Our target was a MORN repeat variant from Mucilaginibacter.

Target sequence: MKQLFTLLLICGPGLLFAQKMPDYGIHQIRLNDTDKTIRAEIQPVTSMPNVHAELTYYWYGTGSIHQLQGGFSGQLLNGSYEEYYINKNLKTQGVFEKGLKNGVWKEWDESGKLTRQLTWENGSWSGPFTLYNAHGQVAQSGRYLDNQLDGLVSFNAGTDSARTLRYKKGHVVPPKSGTFLKRINIFKKKKKAPEVKPAS

Starting minibinder: MSRIERKMRRFRQIQQAAQEMFQAFQELMLVFATEGPSGDDLDFYIELQEAWQEFKDDYLKLRRRFQRFFERYERRQRRRRR

Computed backbone of the complex, before any changes:
């Protein structure tokens, strides 16, 4: 406590050091780990963000990337982020803005097949998402709004097990009865009994 | 360190633990979803997702109560200095 207070007094406005640092070299970092490699940008942040207590910030310090809800104590990740499997295939790709995930984030398996795609806005899930199964088929798709499922969510599209549910603020809501009943009646006329129901 | 600062630190620790738990649960749910569950397994997944959302809603209410407590304390300290 006293040490932090003393540092703040010493490091006040006279240390506009961040603009004076000879940082000619390090705007990108490379980290090698046992099971992955990471390339991440730490482009200079022109204005420090107002820190939100509920958001997770990512920063670089002491040779590693850290994450902390509601704060940071090093150089914020800012710019592109790429994570690779040991076999050099891309595992994760996205963008950080002032330490927060932003935009479309993609993940692949070791063989190079896309497994998921999520949209982030300033550290929160917001926008379209798609999850793929091991066969490359869409297992689930929909939208988030402020970290919550919102709108139509489709499961197992294009299969006999396909379902669509409506979500609001992360909770399933029943479809409007009139609209849903109309769709059911149409499908009853086009029943797939011979293909789905084997002639036992 | 003051008593209020100690309470704020413990609250931040709780928030960090909750965020880690939420991240882990979300990853687990994503793993289930990518397996393409059907029939009874999909029903279970949907039920679990609903229960998970209810838990998140309750935690956010609790967090908001703590935030308001600290905000009221900050206002009282500013008035005492005046």

Every structure and binding effect here was computed rather than measured, and would need testing at the bench.

The first design mutated helix 2 of the starting binder, our template, with E50F, Q53M and D57F. All three original residues touched target H171; E50 and D57 hydrogen-bonded to it, and E50 also to the backbone of target V172. Probably, these mutations left the binder holding the target far less tightly. F50 and M53 still lay against H171, but those hydrogen bonds vanished, suggesting that hydrophobic packing was a poor substitute. We kept the template.

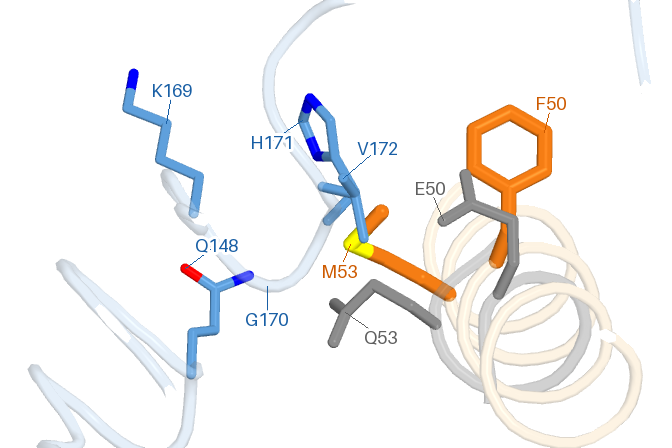
E50F and Q53M near target G170, H171 and V172, with old side chains gray, new ones orange and target residues blue. These views use one predicted model apiece and draw its polar contacts as dashes; the description keeps to bonds found in a majority of the models.

Next came E5I, E27Q and D57Q. E5 had no stable partner, E27 formed a salt bridge with target R116, and D57 bonded to target H171. What these mutations did to predicted binding was weaken it greatly. The binder could not be placed reliably, so we can only suspect that neutralizing two interface carboxylates was costly.

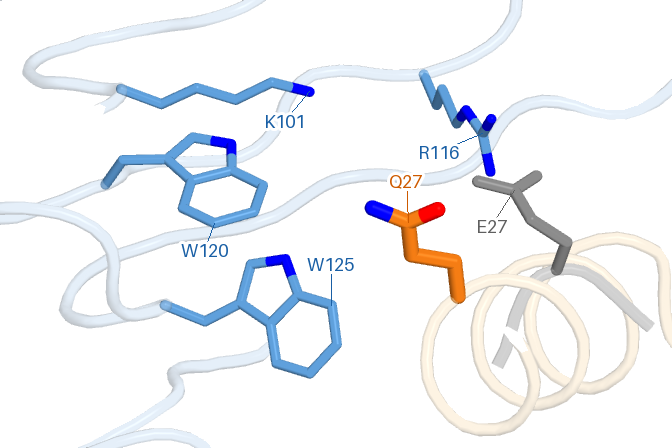
E27Q near target R116 and W125, with the variant superimposed on the template's pose.

Now consider E54R, D57R and R63K. Binder E54 grazed target H171, D57's partner, while R63 brushed the target's own E54 and Q69. In terms of predicted binding, this was a long step backward from the template. No convincing pose emerged. Perhaps replacing two acids with arginines suited the histidine's surroundings poorly.

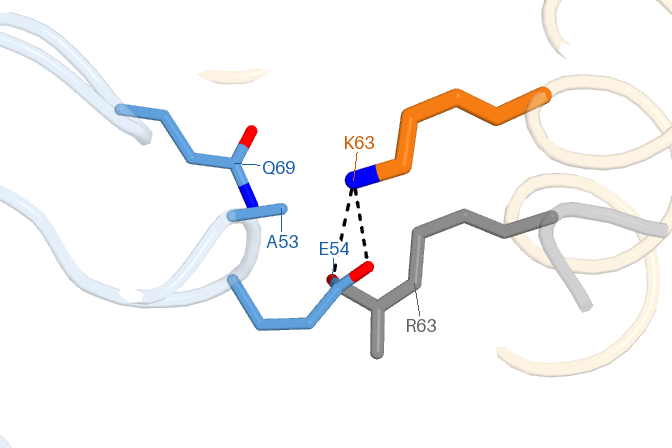
R63K near target A53, E54 and Q69.

Another design combined Q15F, D43P and E54Y. Binder Q15 and E54 only skimmed target Q69 and H171, respectively, whereas D43 made a salt bridge with target R163. Modelled engagement of the target waned sharply. Y54 settled against H171, but the bridge disappeared and the binder shifted. Proline lacks both the charge and a backbone amide hydrogen, so it may also have disturbed helix 2.

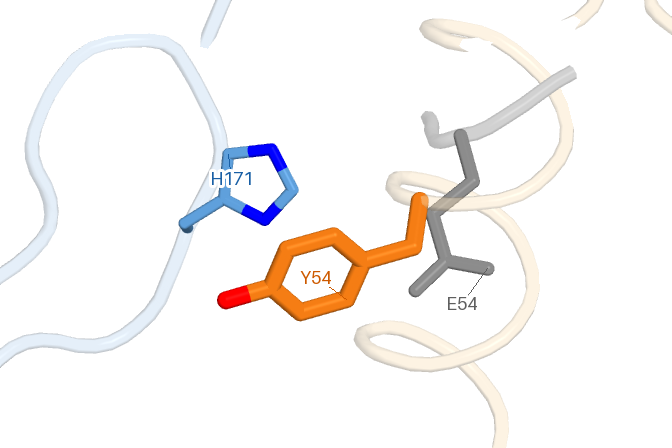
Binder mutation E54Y beside target H171.

What about L42M, D43N and I46V? L42 rested on target F155 and R163, D43 paired with that arginine, and I46 lay against target L165. The substitutions reduced predicted affinity. M42 kept only F155, N43 replaced the salt bridge with a hydrogen bond, and V46 still reached L165. A looser hold on R163 was a plausible cause.

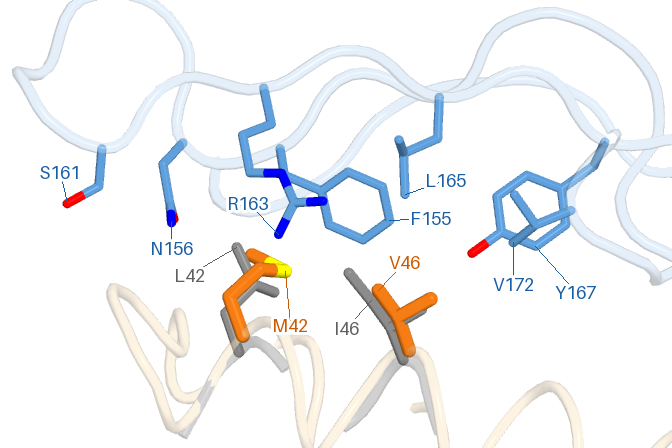
I46V and L42M among target F155, R163 and L165.

Still on the original template, we had T34F, I46V and E50G. T34 touched target Y132, I46 touched L165, and E50 bonded to H171 and V172. This combination probably left the binder binding less tightly. F34 retained Y132 and V46 added V172, but G50 made neither hydrogen bond. That loss, along with glycine's low helix propensity, could explain the result.

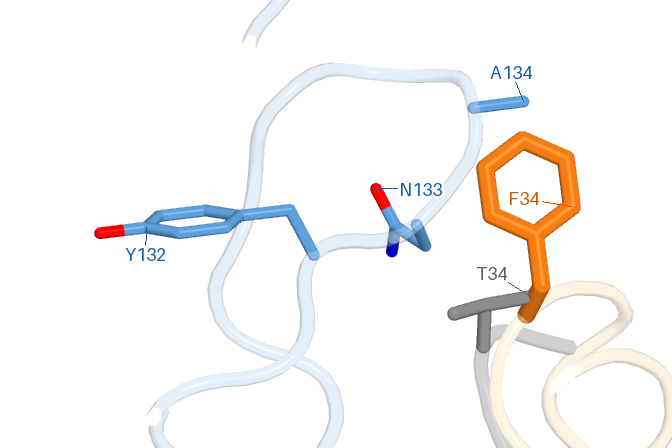
T34F near target Y132, N133 and A134, with the old binder superimposed on the new pose.

E5S and Q19K both fell in helix 1, where E5 had no lasting target contact and Q19 leaned on target Q69. What the pair did to computed binding was weaken it substantially. Yet K19 still met Q69, and S5 remained unpartnered. Binder Q49 lost its packing with target L149, but the contacts did not really explain so large a drop.

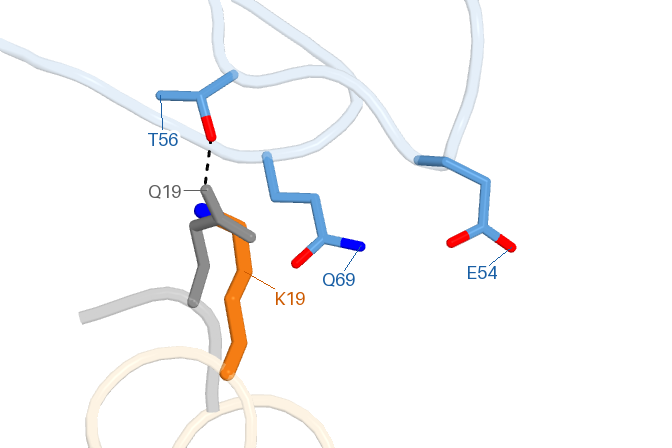
Q19K near target E54, T56 and Q69.

Then came Q16Y and A33H. Q16 lightly touched target L68 and Q69, and A33 sat just within reach of target L131, A139 and Q140. For predicted binding, this was a step back from the template. Y16 packed against Q69, while H33 only grazed Q140, and binder Y45 lost its hydrogen bond to that glutamine. The larger histidine may have disrupted their pairing.

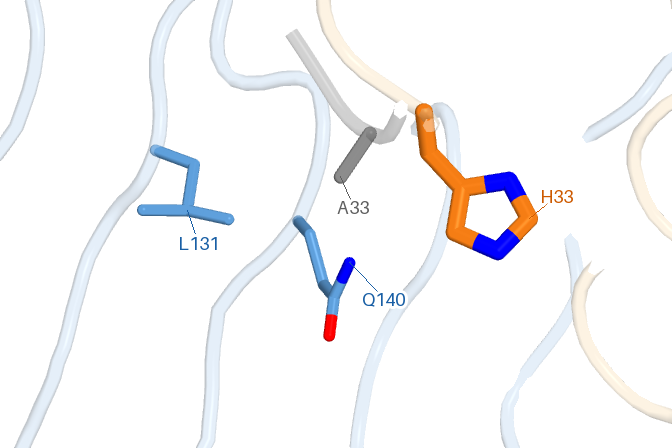
A33H beside target L131 and Q140.

Take E27V, L42P and E50Y. E27 supplied the salt bridge to target R116, L42 covered target F155 and R163, and E50 bonded to target H171 and V172. Predicted engagement by this variant fell steeply. There was no trustworthy pose to inspect, though removing two interacting acids while putting proline into a helix offered several possible causes.

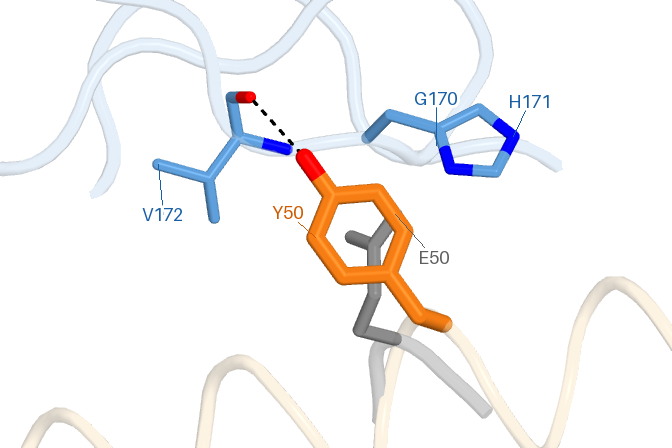
E50Y near target G170, H171 and V172.

The next design carried Q16R and L30A. Q16 was peripheral, near target L68 and Q69, while L30 nestled against target R116 and L131. These mutations lowered the expected affinity. R16 merely brushed Q69, and A30 hardly reached the leucine's partners. Alanine's lone methyl group probably left this patch underfilled.

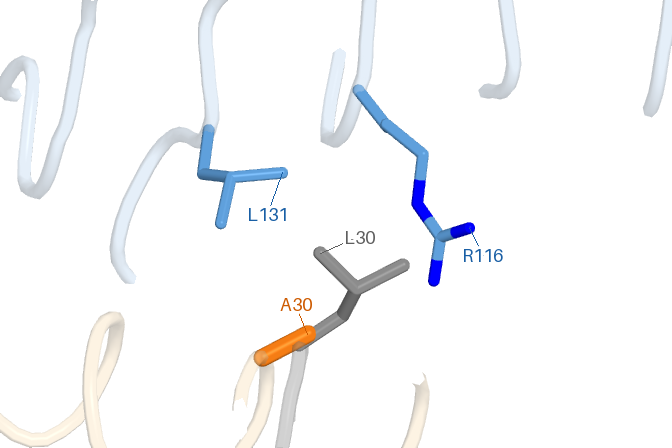
L30A beside target R116 and L131.

With Q15D and P37L, one mutation replaced a glutamine skimming target Q69, and the other a loop proline whose backbone hydrogen-bonded to target N156. In terms of modelled binding, this was neither a clear gain nor a loss, and the template stayed. D15 found no steady partner, and L37 kept the bond, presumably because a backbone interaction can survive a change of side chain.

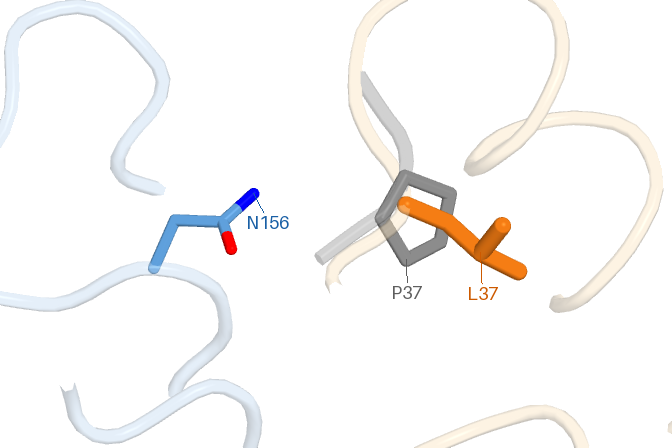
P37L beside target N156.

P37A, L42V and I46Y spanned the loop and helix 2. On the target, P37 met N156, L42 met F155 and R163, and I46 met L165. Probably, the trio left the binder attached much less tightly. Its position was too uncertain to assign contacts. Valine may have been too short, or tyrosine too bulky, for this largely hydrophobic patch.

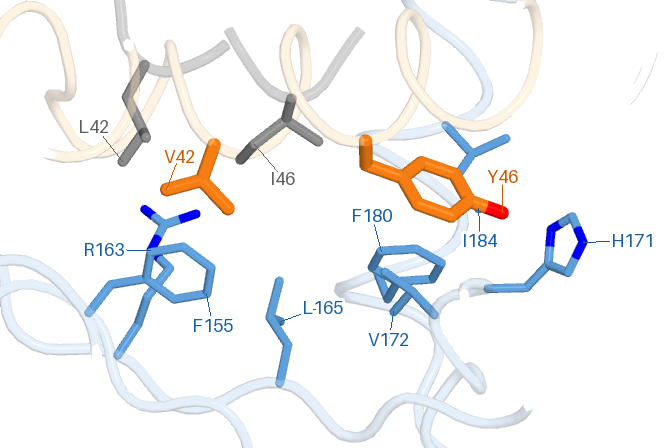
I46Y and L42V near target F155, R163, L165 and V172.

Now take L30F, Q49L and E50R. L30 lay on target R116 and L131, Q49 on target L149, and E50 bonded to target H171 and V172. What these mutations did to predicted binding was leave it about as it was, so the template stood. F30 kept the leucine's partners and added target L118 and W125, L49 moved to target F155, and R50 lost steady contact. A gain from aromatic packing may have offset the missing hydrogen bonds.

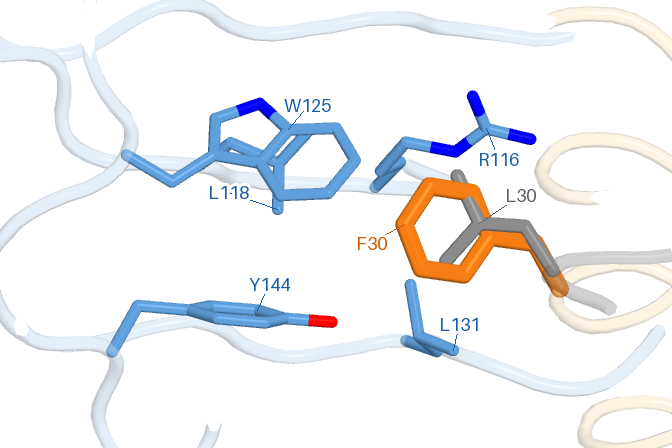
L30F among target R116, L118, W125 and L131.

Another design paired Q19H with L30F. In the template, Q19 rested against target Q69, and L30 against target R116 and L131. In terms of predicted binding, this was an improvement, and it became the new template. H19 kept Q69 while packing against and hydrogen-bonding to target T56. F30 again extended to target L118 and W125, and binder Q23 gained a hydrogen bond to target Q67. The broad phenyl ring plausibly covered the hydrophobic patch better, while histidine suited its polar neighbors, but neither mutation was tested alone.

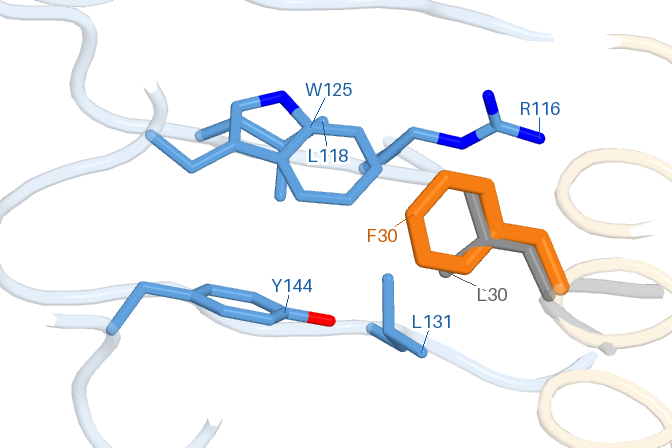
L30F among target R116, L118, W125 and L131.

Onto that template went Q15D, T34Y and Y73L. Q15 grazed target Q69, T34 lay against target Y132, and Y73 had no stable target contact. Predicted engagement of the target intensified, and all three mutations were kept. This time D15 hydrogen-bonded to Q69. Y34 packed against target T115, N133 and A134, hydrogen-bonded to target D109, and made a backbone-to-backbone bond with A134. L73 stayed unengaged, while binder A33 and I46 picked up packing with target L131 and F155, respectively. Tyrosine's long ring and polar tip seemed well suited to this site, although its contribution was not isolated.

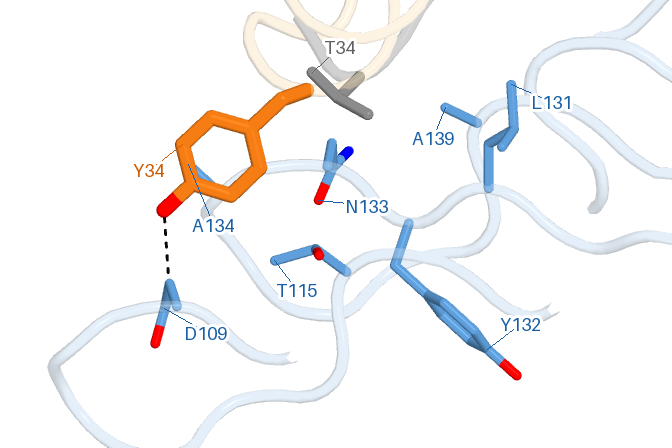
T34Y near target D109, T115, N133 and A134.

That design was the best overall. Carrying Q15D, Q19H, L30F, T34Y and Y73L, it had a confidently modelled interface and was predicted to bind far better than the start.

Final sequence: MSRIERKMRRFRQIDQAAHEMFQAFQELMFVFAYEGPSGDDLDFYIELQEAWQEFKDDYLKLRRRFQRFFERLERRQRRRRR

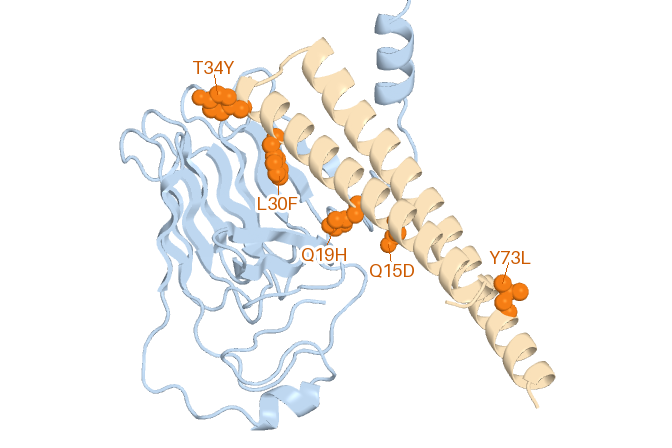
The final complex, with the target pale blue, the binder pale orange and the mutated side chains as orange spheres.

So what did this target want? On binder helix 1, the predictions favored phenylalanine at 30 over target R116, L118, W125 and L131, and tyrosine at 34 reaching target D109 and A134. These came with polar partners for target T56 and Q69, histidine at 19 and aspartate at 15, although the aspartate bonded in only one of its two designs. Glutamate at 27 supplied the countercharge to target R116.

On helix 2, the predictions favored keeping the original chemistry: aliphatic L42 and I46 against target F155 and L165, Y45 bonded to target Q140, acidic D43 opposite target R163, and acidic E50 and D57 beside target H171. Loop position 37, which bonded through its backbone, tolerated leucine.

Because mutations always came in groups, each preference remained an inference. Still, the predictions generally argued against stripping away the interface acids, shrinking the hydrophobic side chain at 30, crowding position 33, or putting proline or glycine into helix 2.